# Designing a minibinder against immunity protein 53

This site on immunity protein 53 of a polymorphic toxin system mixes exposed hydrophobic side chains with charged ones, most of them acidic. A binder has to cover the nonpolar surface without burying the neighbouring charges unpaired. All structures and outcomes here come from computation, and none from laboratory measurement.

Target sequence: MSIELKNSEGLEFYFSNIGWAFYLNIAIEYGWKEKGTLPPEGWEGQWNGAYDISEGQLVSEADAKNMASALEAYLVDPNKINVAKAMAKEFEKVCIPVDVDENDREFLTEYISFAKKSEFRIW

Starting minibinder, 76 residues: MEEVIKALKEIAKERGLTLIVDLYEEDDEEYAFLVLEDKNGNELEFSTVQINPDPENALNTMFREYRKLLVEVRNQ

This is the structural model for those sequences.
Amino acid sequence: MSIELKNSEGLEFYFSNIGWAFYLNIAIEYGWKEKGTLPPEGWEGQWNGAYDISEGQLVSEADAKNMASALEAYLVDPNKINVAKAMAKEFEKVCIPVDVDENDREFLTEYISFAKKSEFRIW
Amino acid sequence: MEEVIKALKEIAKERGLTLIVDLYEEDDEEYAFLVLEDKNGNELEFSTVQINPDPENALNTMFREYRKLLVEVRNQ
């Protein structure tokens, strides 16, 4: 299962469902102030700001850049692996097994580049 | 949901905090009101978040909201 991120220019980026949830929480740990997503096009009624569903909801440009900045801080933290392992242990306590990727620099650098370009939708 | 809330309360307790969770419904939507307290019962931070009916999303939402509260408390 995966989460597809797609911007208005047609660029795409992919996370696993668990990876997306994990890195959202890593970003919070490193200063991301989530703004909540904006509703999908044509959505009627209340919108809950959800990041963990695939409805085409919008992550604003400012939100995307803030998350990207948080993940940059994570990548340069000499303690990042211990932080990742501690986070994974908390995920496990709520029955979500996370395999920590100690070699995630290239993956996250590509996401950061993607997120800094523009707003994107979660598909 | 009871298991997720129990697990989050245990995680908070390990950090010397008390997590209070109040689930309620408004306008046919489900919400969680979360409060982190210190050992003396003093309110440190609180938040309200809408709960998605999908159990996996609800778990992720509750977990992420707890993490946001924890970060706010540590930054004080």
């Amino acid at each position: 299962m995966s989460i597809e991120l797609k911007n208005s220019e047609g660029l795409e980026f992919y996370f696993s469902n668990i990876g997306w949830a994990f890195y959202l929480n890593i970003a919070i740990e490193y200063g991301w102030k989530e703004k909540g997503t904006l509703p999908p096009e044509g959505w009627e009624g209340q919108w809950n700001g959800a990041y963990d569903i695939s409805e085409g909801q919008l992550v604003s440009e400012a939100d995307a850049k803030n998350m990207a900045s948080a993940l940059e801080a994570y990548l340069v933290d000499p303690n990042k692996i211990n932080v990742a392992k501690a986070m994974a242990k908390e995920f496990e306590k709520v029955c979500i097994p996370v395999d920590v990727d100690e070699n995630d620099r290239e993956f996250l650098t590509e996401y950061i580049s993607f997120a800094k370009k523009s707003e994107f939708r979660i598909w | 949901m009871e298991e997720v809330i129990k697990a989050l309360k245990e995680i908070a307790k390990e950090r010397g905090l008390t997590l209070i969770v109040d689930l309620y419904e408004e306008d046919d939507e489900e919400y969680a009101f979360l409060v982190l307290e210190d050992k003396n019962g003093n309110e440190l931070e609180f938040s309200t978040v809408q709960i998605n009916p999908d159990p996996e999303n609800a778990l992720n939402t509750m977990f992420r909201e707890y993490r946001k509260l924890l970060v706010e408390v540590r930054n004080q």

The binder's second helix supplies most of the interface, facing the target's hydrophobic I28, M87, F91, V94 and I96 and its acidic E29, E34, D52 and E90. The first helix lies beside target E90, K93 and V94. Each variant is made from and compared with the incumbent, the best design so far.

## 1. K68→W

K68→W, in the second helix, ranks far lower than the starting design. The lysine lies against target I28 and forms a salt bridge with target E34, whereas the tryptophan variant cannot be placed reliably. Lost charge and added bulk are both plausible causes.

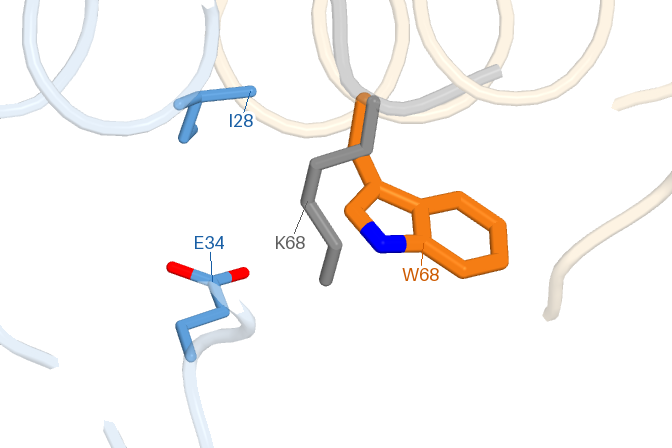
K68→W beside target I28 and E34, with the old side chain in gray, the new one in orange and target residues in blue. These views use one predicted model apiece and draw its polar contacts as dashes; only those that persist from model to model count as bonds in the text.

## 2. D27→E

Predicted binding is essentially unchanged by D27→E. Neither acid makes a lasting contact with the target from this binder loop, so the extra methylene probably has little to act on. The starting design remains the incumbent.

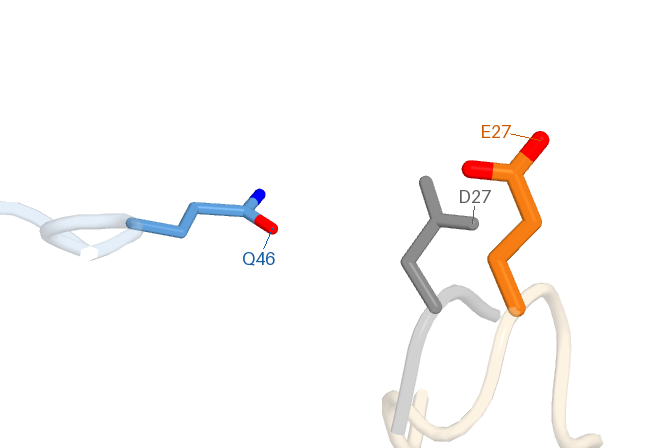
D27→E, shown with target Q46.

## 3. N57→I

With N57→I, early in the second helix, the design ranks far higher and becomes the incumbent. Asparagine hydrogen-bonds to the backbone of target D52 and touches target I53. Isoleucine gives up that bond and packs against both residues, while binder Q50 gains a hydrogen bond to target N48. Nonpolar packing may suit this spot better than an amide that must shed water to bond.

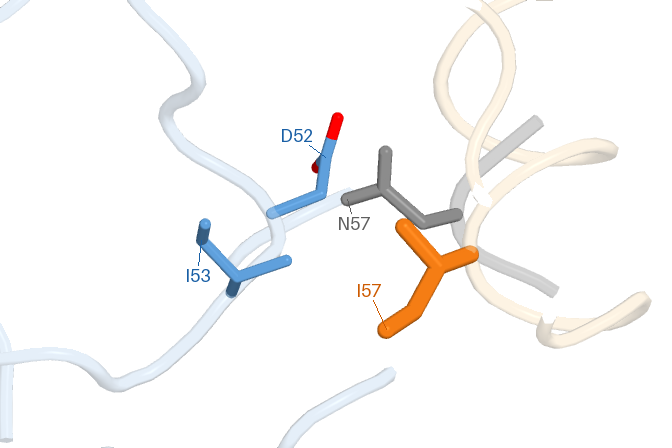
N57→I, shown with target D52 and I53.

## 4. R64→K

R64→K, in the middle of the second helix, ranks far worse. Arginine contacts target L24, N25, I28 and Y51 and pairs with both E34 and D52, while lysine retains only I28 and E34. Binder A7, Q50 and E72 also lose interactions. Since the charge is the same, arginine's reach and broad guanidinium group are the likely difference.

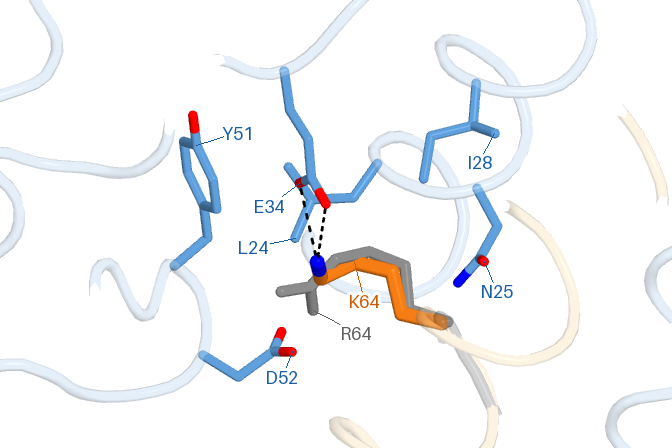
R64→K among target L24, N25, I28, E34, Y51 and D52.

## 5. R74→W

Predicted binding is sharply reduced by R74→W, near the end of the second helix. The arginine forms a salt bridge with target E29. The variant has no dependable modelled arrangement, so the contacts cannot say whether the missing charge or the large indole is responsible.

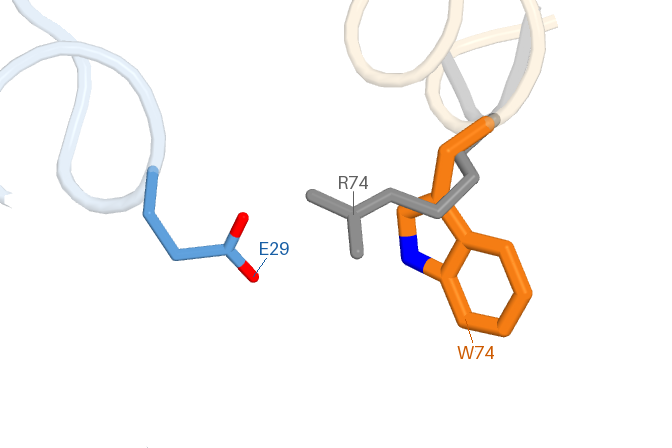
R74→W near target E29, with the variant laid onto the earlier design's pose.

## 6. R15→N

R15→N, in the first helix, ranks higher and is carried forward with I57. A salt bridge to target E90 becomes a hydrogen bond, and binder Q50 loses its hydrogen bond to target N48. These changes do not readily explain the gain. One possibility is that target E90, already paired with binder R67, has little need of another flexible cation.

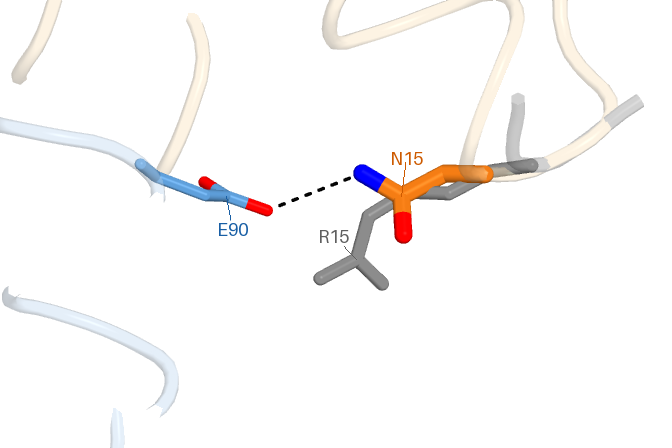
R15→N, shown with target E90.

## 7. L8→Y

The first-helix mutation L8→Y ranks far lower. Leucine only grazes target V94, and with tyrosine the binder's placement becomes uncertain. The larger, more polar ring might disturb the binder's own packing, but the contacts do not establish a cause.

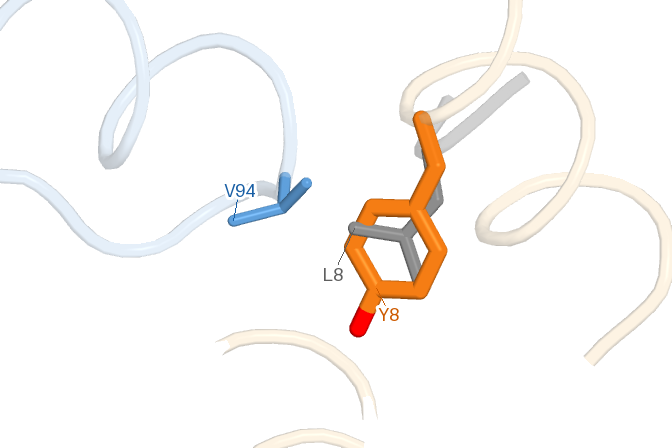
L8→Y, shown with target V94.

## 8. F63→T

F63→T ranks about level with the incumbent and is not kept. From the second helix, phenylalanine reaches target N25, M87, E90, F91 and V94, whereas threonine reaches only F91. Binder Q50 regains its hydrogen bond to target N48, and binder R67 meets target I28. Those gains may offset the loss, or the ring may contribute less than its contacts suggest.

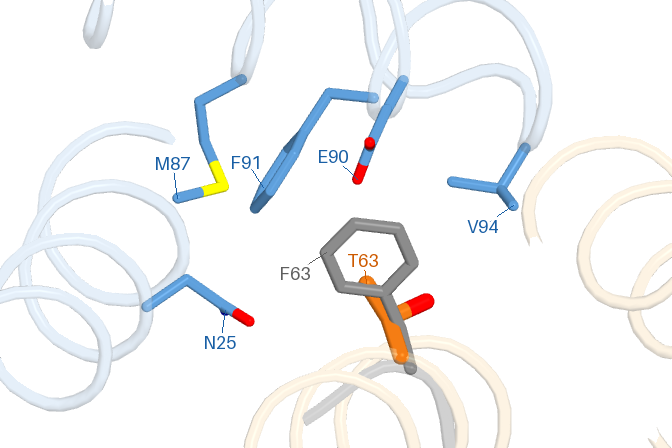
F63→T among target N25, M87, E90, F91 and V94.

## 9. N60→H

N60→H, also in the second helix, leaves predicted binding about the same. Asparagine rests against target D52, and histidine extends that contact to target A21 and I96. The wider footprint brings no evident benefit, so N60 stays.

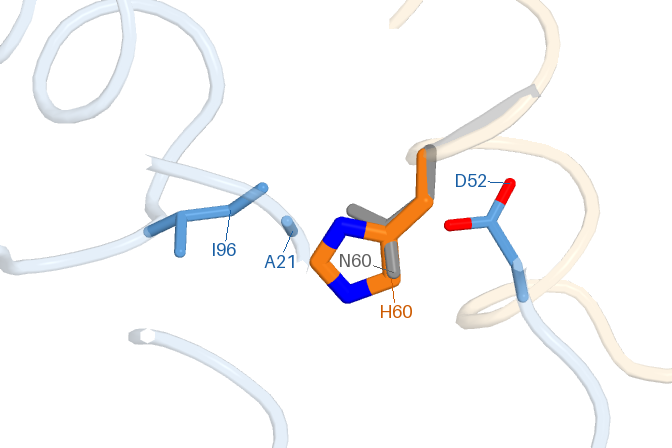
N60→H beside target A21, D52 and I96.

## 10. N60→L

The ranking hardly moves with N60→L. Like histidine, leucine adds target A21 and I96 to the existing D52 contact, but binder T61 loses its hydrogen bond to target D52. With amide, imidazole and aliphatic side chains faring alike, the position appears tolerant. The incumbent stands.

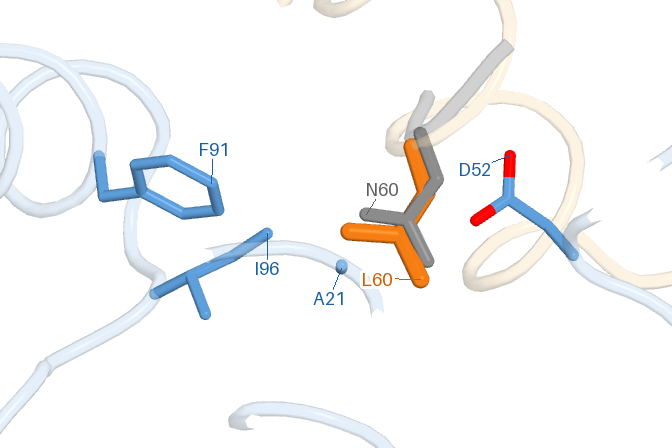
N60→L beside target A21, D52, F91 and I96.

## 11. F63→Y

F63→Y ranks neither clearly better nor worse, and phenylalanine is retained. Tyrosine keeps target N25, E90 and F91 and adds a hydrogen bond to E90, but leaves M87 and V94. Binder R67 picks up target I28, while binder N60 loses target D52. The result looks like an even exchange of packing for polar contact.

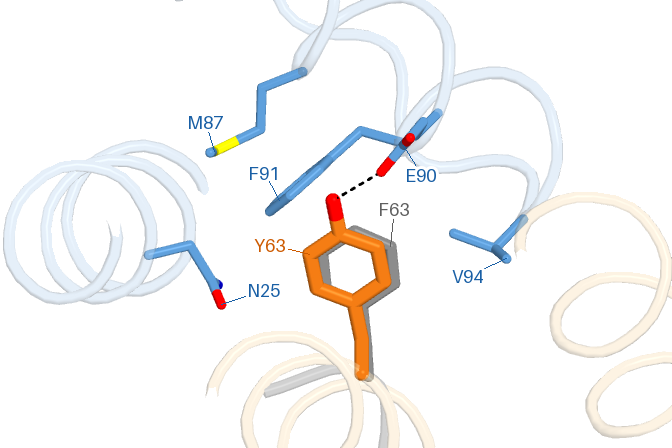
F63→Y among target N25, M87, E90, F91 and V94.

## 12. R67→I

R67→I, in the second helix, greatly reduces predicted binding. Arginine forms salt bridges with target E29 and E90 and lies against M87, while isoleucine touches target I28 and M87. Binder V71 gains contact with target E29, but binder E72 loses its salt bridge to target K33. A short, branched side chain seemingly offers too little to replace what arginine provides.

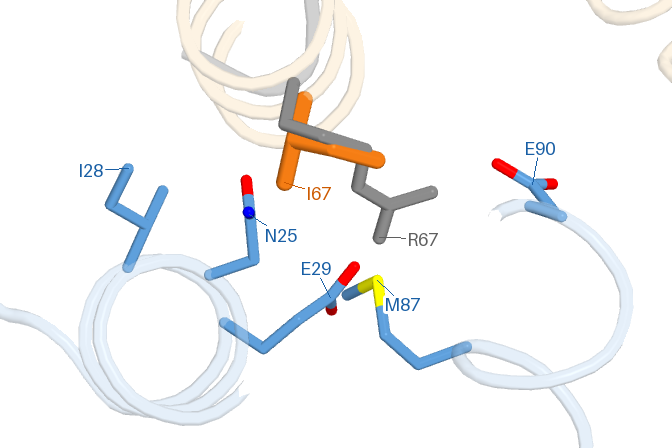
R67→I among target N25, I28, E29, M87 and E90.

## 13. L59→R

Predicted binding is improved by L59→R, which joins I57 and N15 in the incumbent. This second-helix leucine packs against target V94 and I96. Arginine preserves both contacts and adds a hydrogen bond to the backbone of target C95, and binder Q50 again bonds to target N48. The aliphatic stem probably stands in for leucine while the polar tip satisfies a backbone carbonyl.

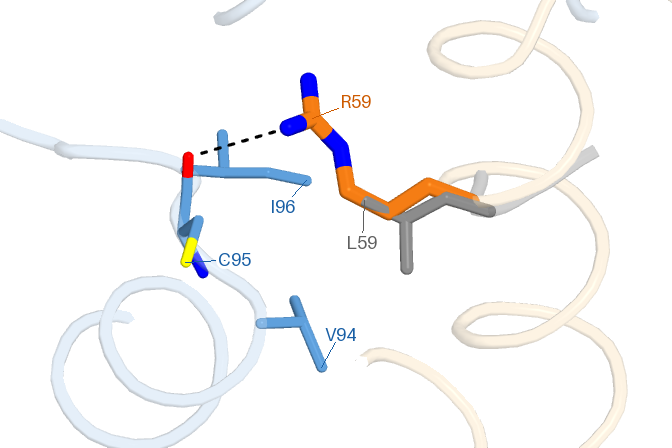
L59→R beside target V94, C95 and I96.

## 14. F63→W

F63→W ranks far worse than the new incumbent. Tryptophan keeps target M87, E90, F91 and V94 and hydrogen-bonds to E90, yet both it and binder R64 lose contact with target N25. Since threonine and tyrosine are tolerated here, the indole may simply be too bulky and disturb the neighbouring arginine.

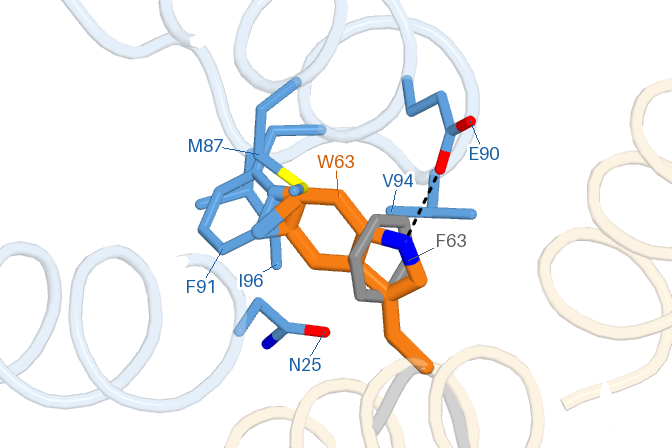
F63→W among target N25, M87, E90, F91, V94 and I96.

## 15. K68→F

With K68→F, the design ranks much lower. Lysine's packing and salt bridge give way to glancing contact with target I28 and E34. Binder A7 also loses target V94, and binder T61 its bond to target D52. Both aromatics tried here fare badly, suggesting that the spot favors a flexible cation.

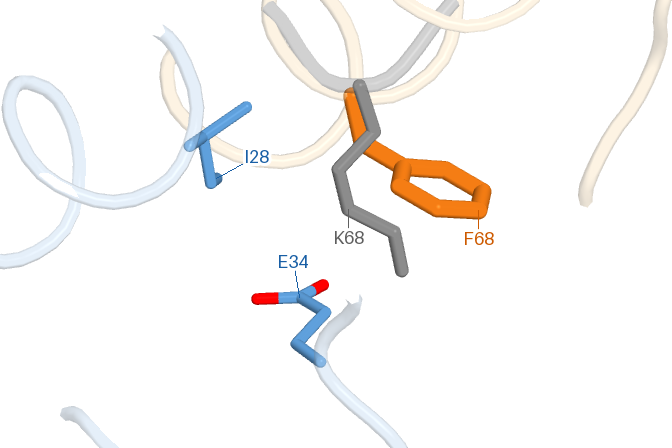
K68→F, shown with target I28 and E34.

## 16. R67→F

R67→F leaves predicted binding roughly unchanged and is not adopted. The salt bridges to target E29 and E90 disappear, but the ring spreads across target N25, I28, E29 and M87. Set against the isoleucine result, this suggests that charge is dispensable here if the replacement covers enough surface.

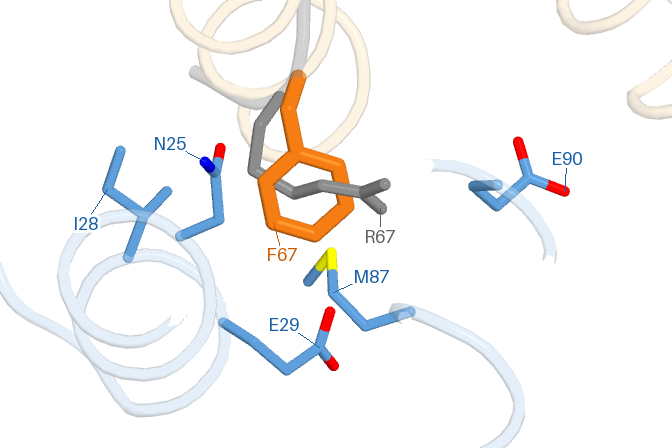
R67→F among target N25, I28, E29, M87 and E90.

## 17. V71→K

V71→K, late in the second helix, ranks about the same, so valine stays. Lysine trades contact with target I28 for packing and a backbone hydrogen bond at target E29. Binder N15 bonds to target E90 and binder N60 reaches target A21, while binder R59 loses target I96 and touches C95 without bonding to it. Binder R74 loses its salt bridge to target E29, so that pairing appears replaceable.

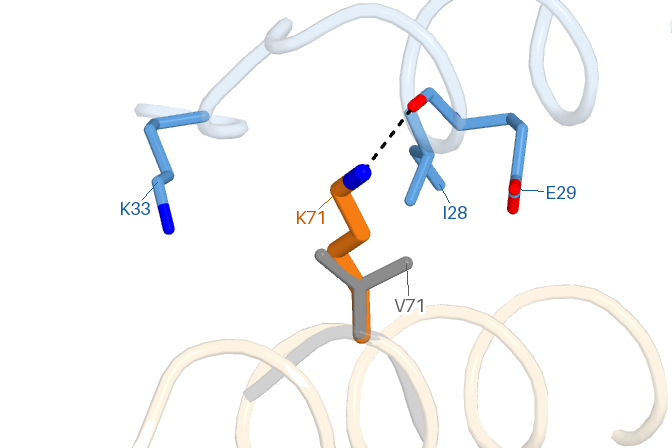
V71→K beside target I28, E29 and K33.

## 18. V71→Q

There is no clear change in rank with V71→Q. Glutamine keeps valine's contact with target I28 and hydrogen-bonds to the backbone of target E29. Binder R59 again loses target I96 and swaps its C95 hydrogen bond for packing, which may cancel the local gain. The incumbent is retained.

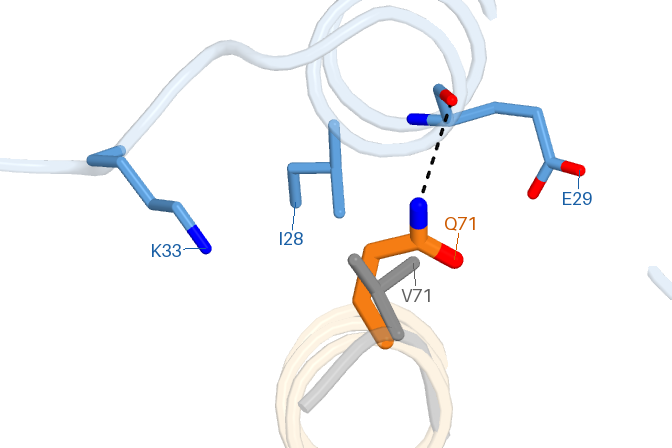
V71→Q beside target I28, E29 and K33.

## 19. A7→R

A7→R, in the first helix, ranks lower. Alanine touches only target V94, to which arginine adds target C95 and a hydrogen bond to the backbone of target K93. However, binder I11 loses target E90 and binder R59 loses target V94. The long side chain may crowd a patch that R59 already occupies.

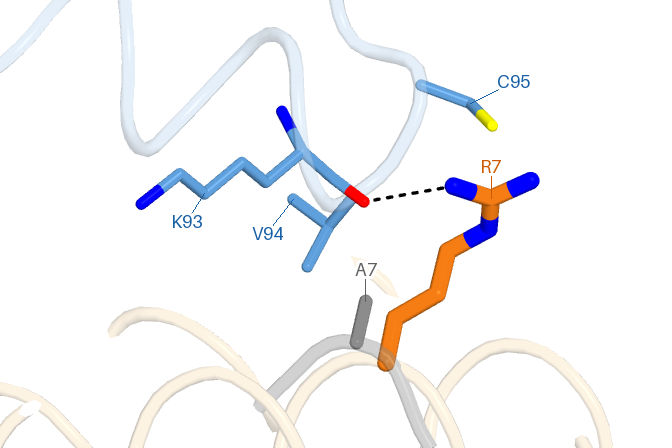
A7→R beside target K93, V94 and C95.

## The best design and what the target wants

The best design carries R15→N + N57→I + L59→R. It ranks far higher than the start, and its interface is predicted with confidence.

Final sequence: MEEVIKALKEIAKENGLTLIVDLYEEDDEEYAFLVLEDKNGNELEFSTVQINPDPEIARNTMFREYRKLLVEVRNQ

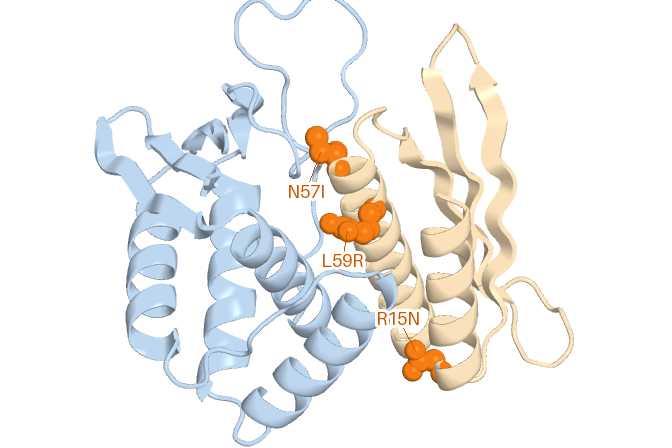
The whole final complex, with the target in pale blue, the binder in pale orange and side chains that differ from the start as orange spheres.

The predictions favor a second helix that meets the target's acids with long cations while covering target I28. Binder position 64 calls for arginine, which spans target E34 and D52, and position 68 favors lysine over aromatics. Position 67 accepts arginine or phenylalanine, apparently for their reach and breadth. Arginine is preferred to tryptophan at 74, although its salt bridge may not be the reason.

At the start of that helix, predicted binding benefits most from hydrophobic isoleucine at 57, against target I53. It also benefits from arginine at 59, which combines packing on target V94 and I96 with a backbone hydrogen bond. In the first helix, asparagine is favored over arginine at 15, though it holds no steady target contact in the final model. Binder positions 27, 60 and 71 tolerate the mutations tried, and 63 accepts phenylalanine, tyrosine or threonine.

The predictions argue against lysine at binder position 64, isoleucine at 67, phenylalanine at 68, tryptophan at 63, 68 or 74, tyrosine at 8 and arginine at 7. An added contact is best judged together with what its neighbours lose, since several variants gain a hydrogen bond and rank no higher.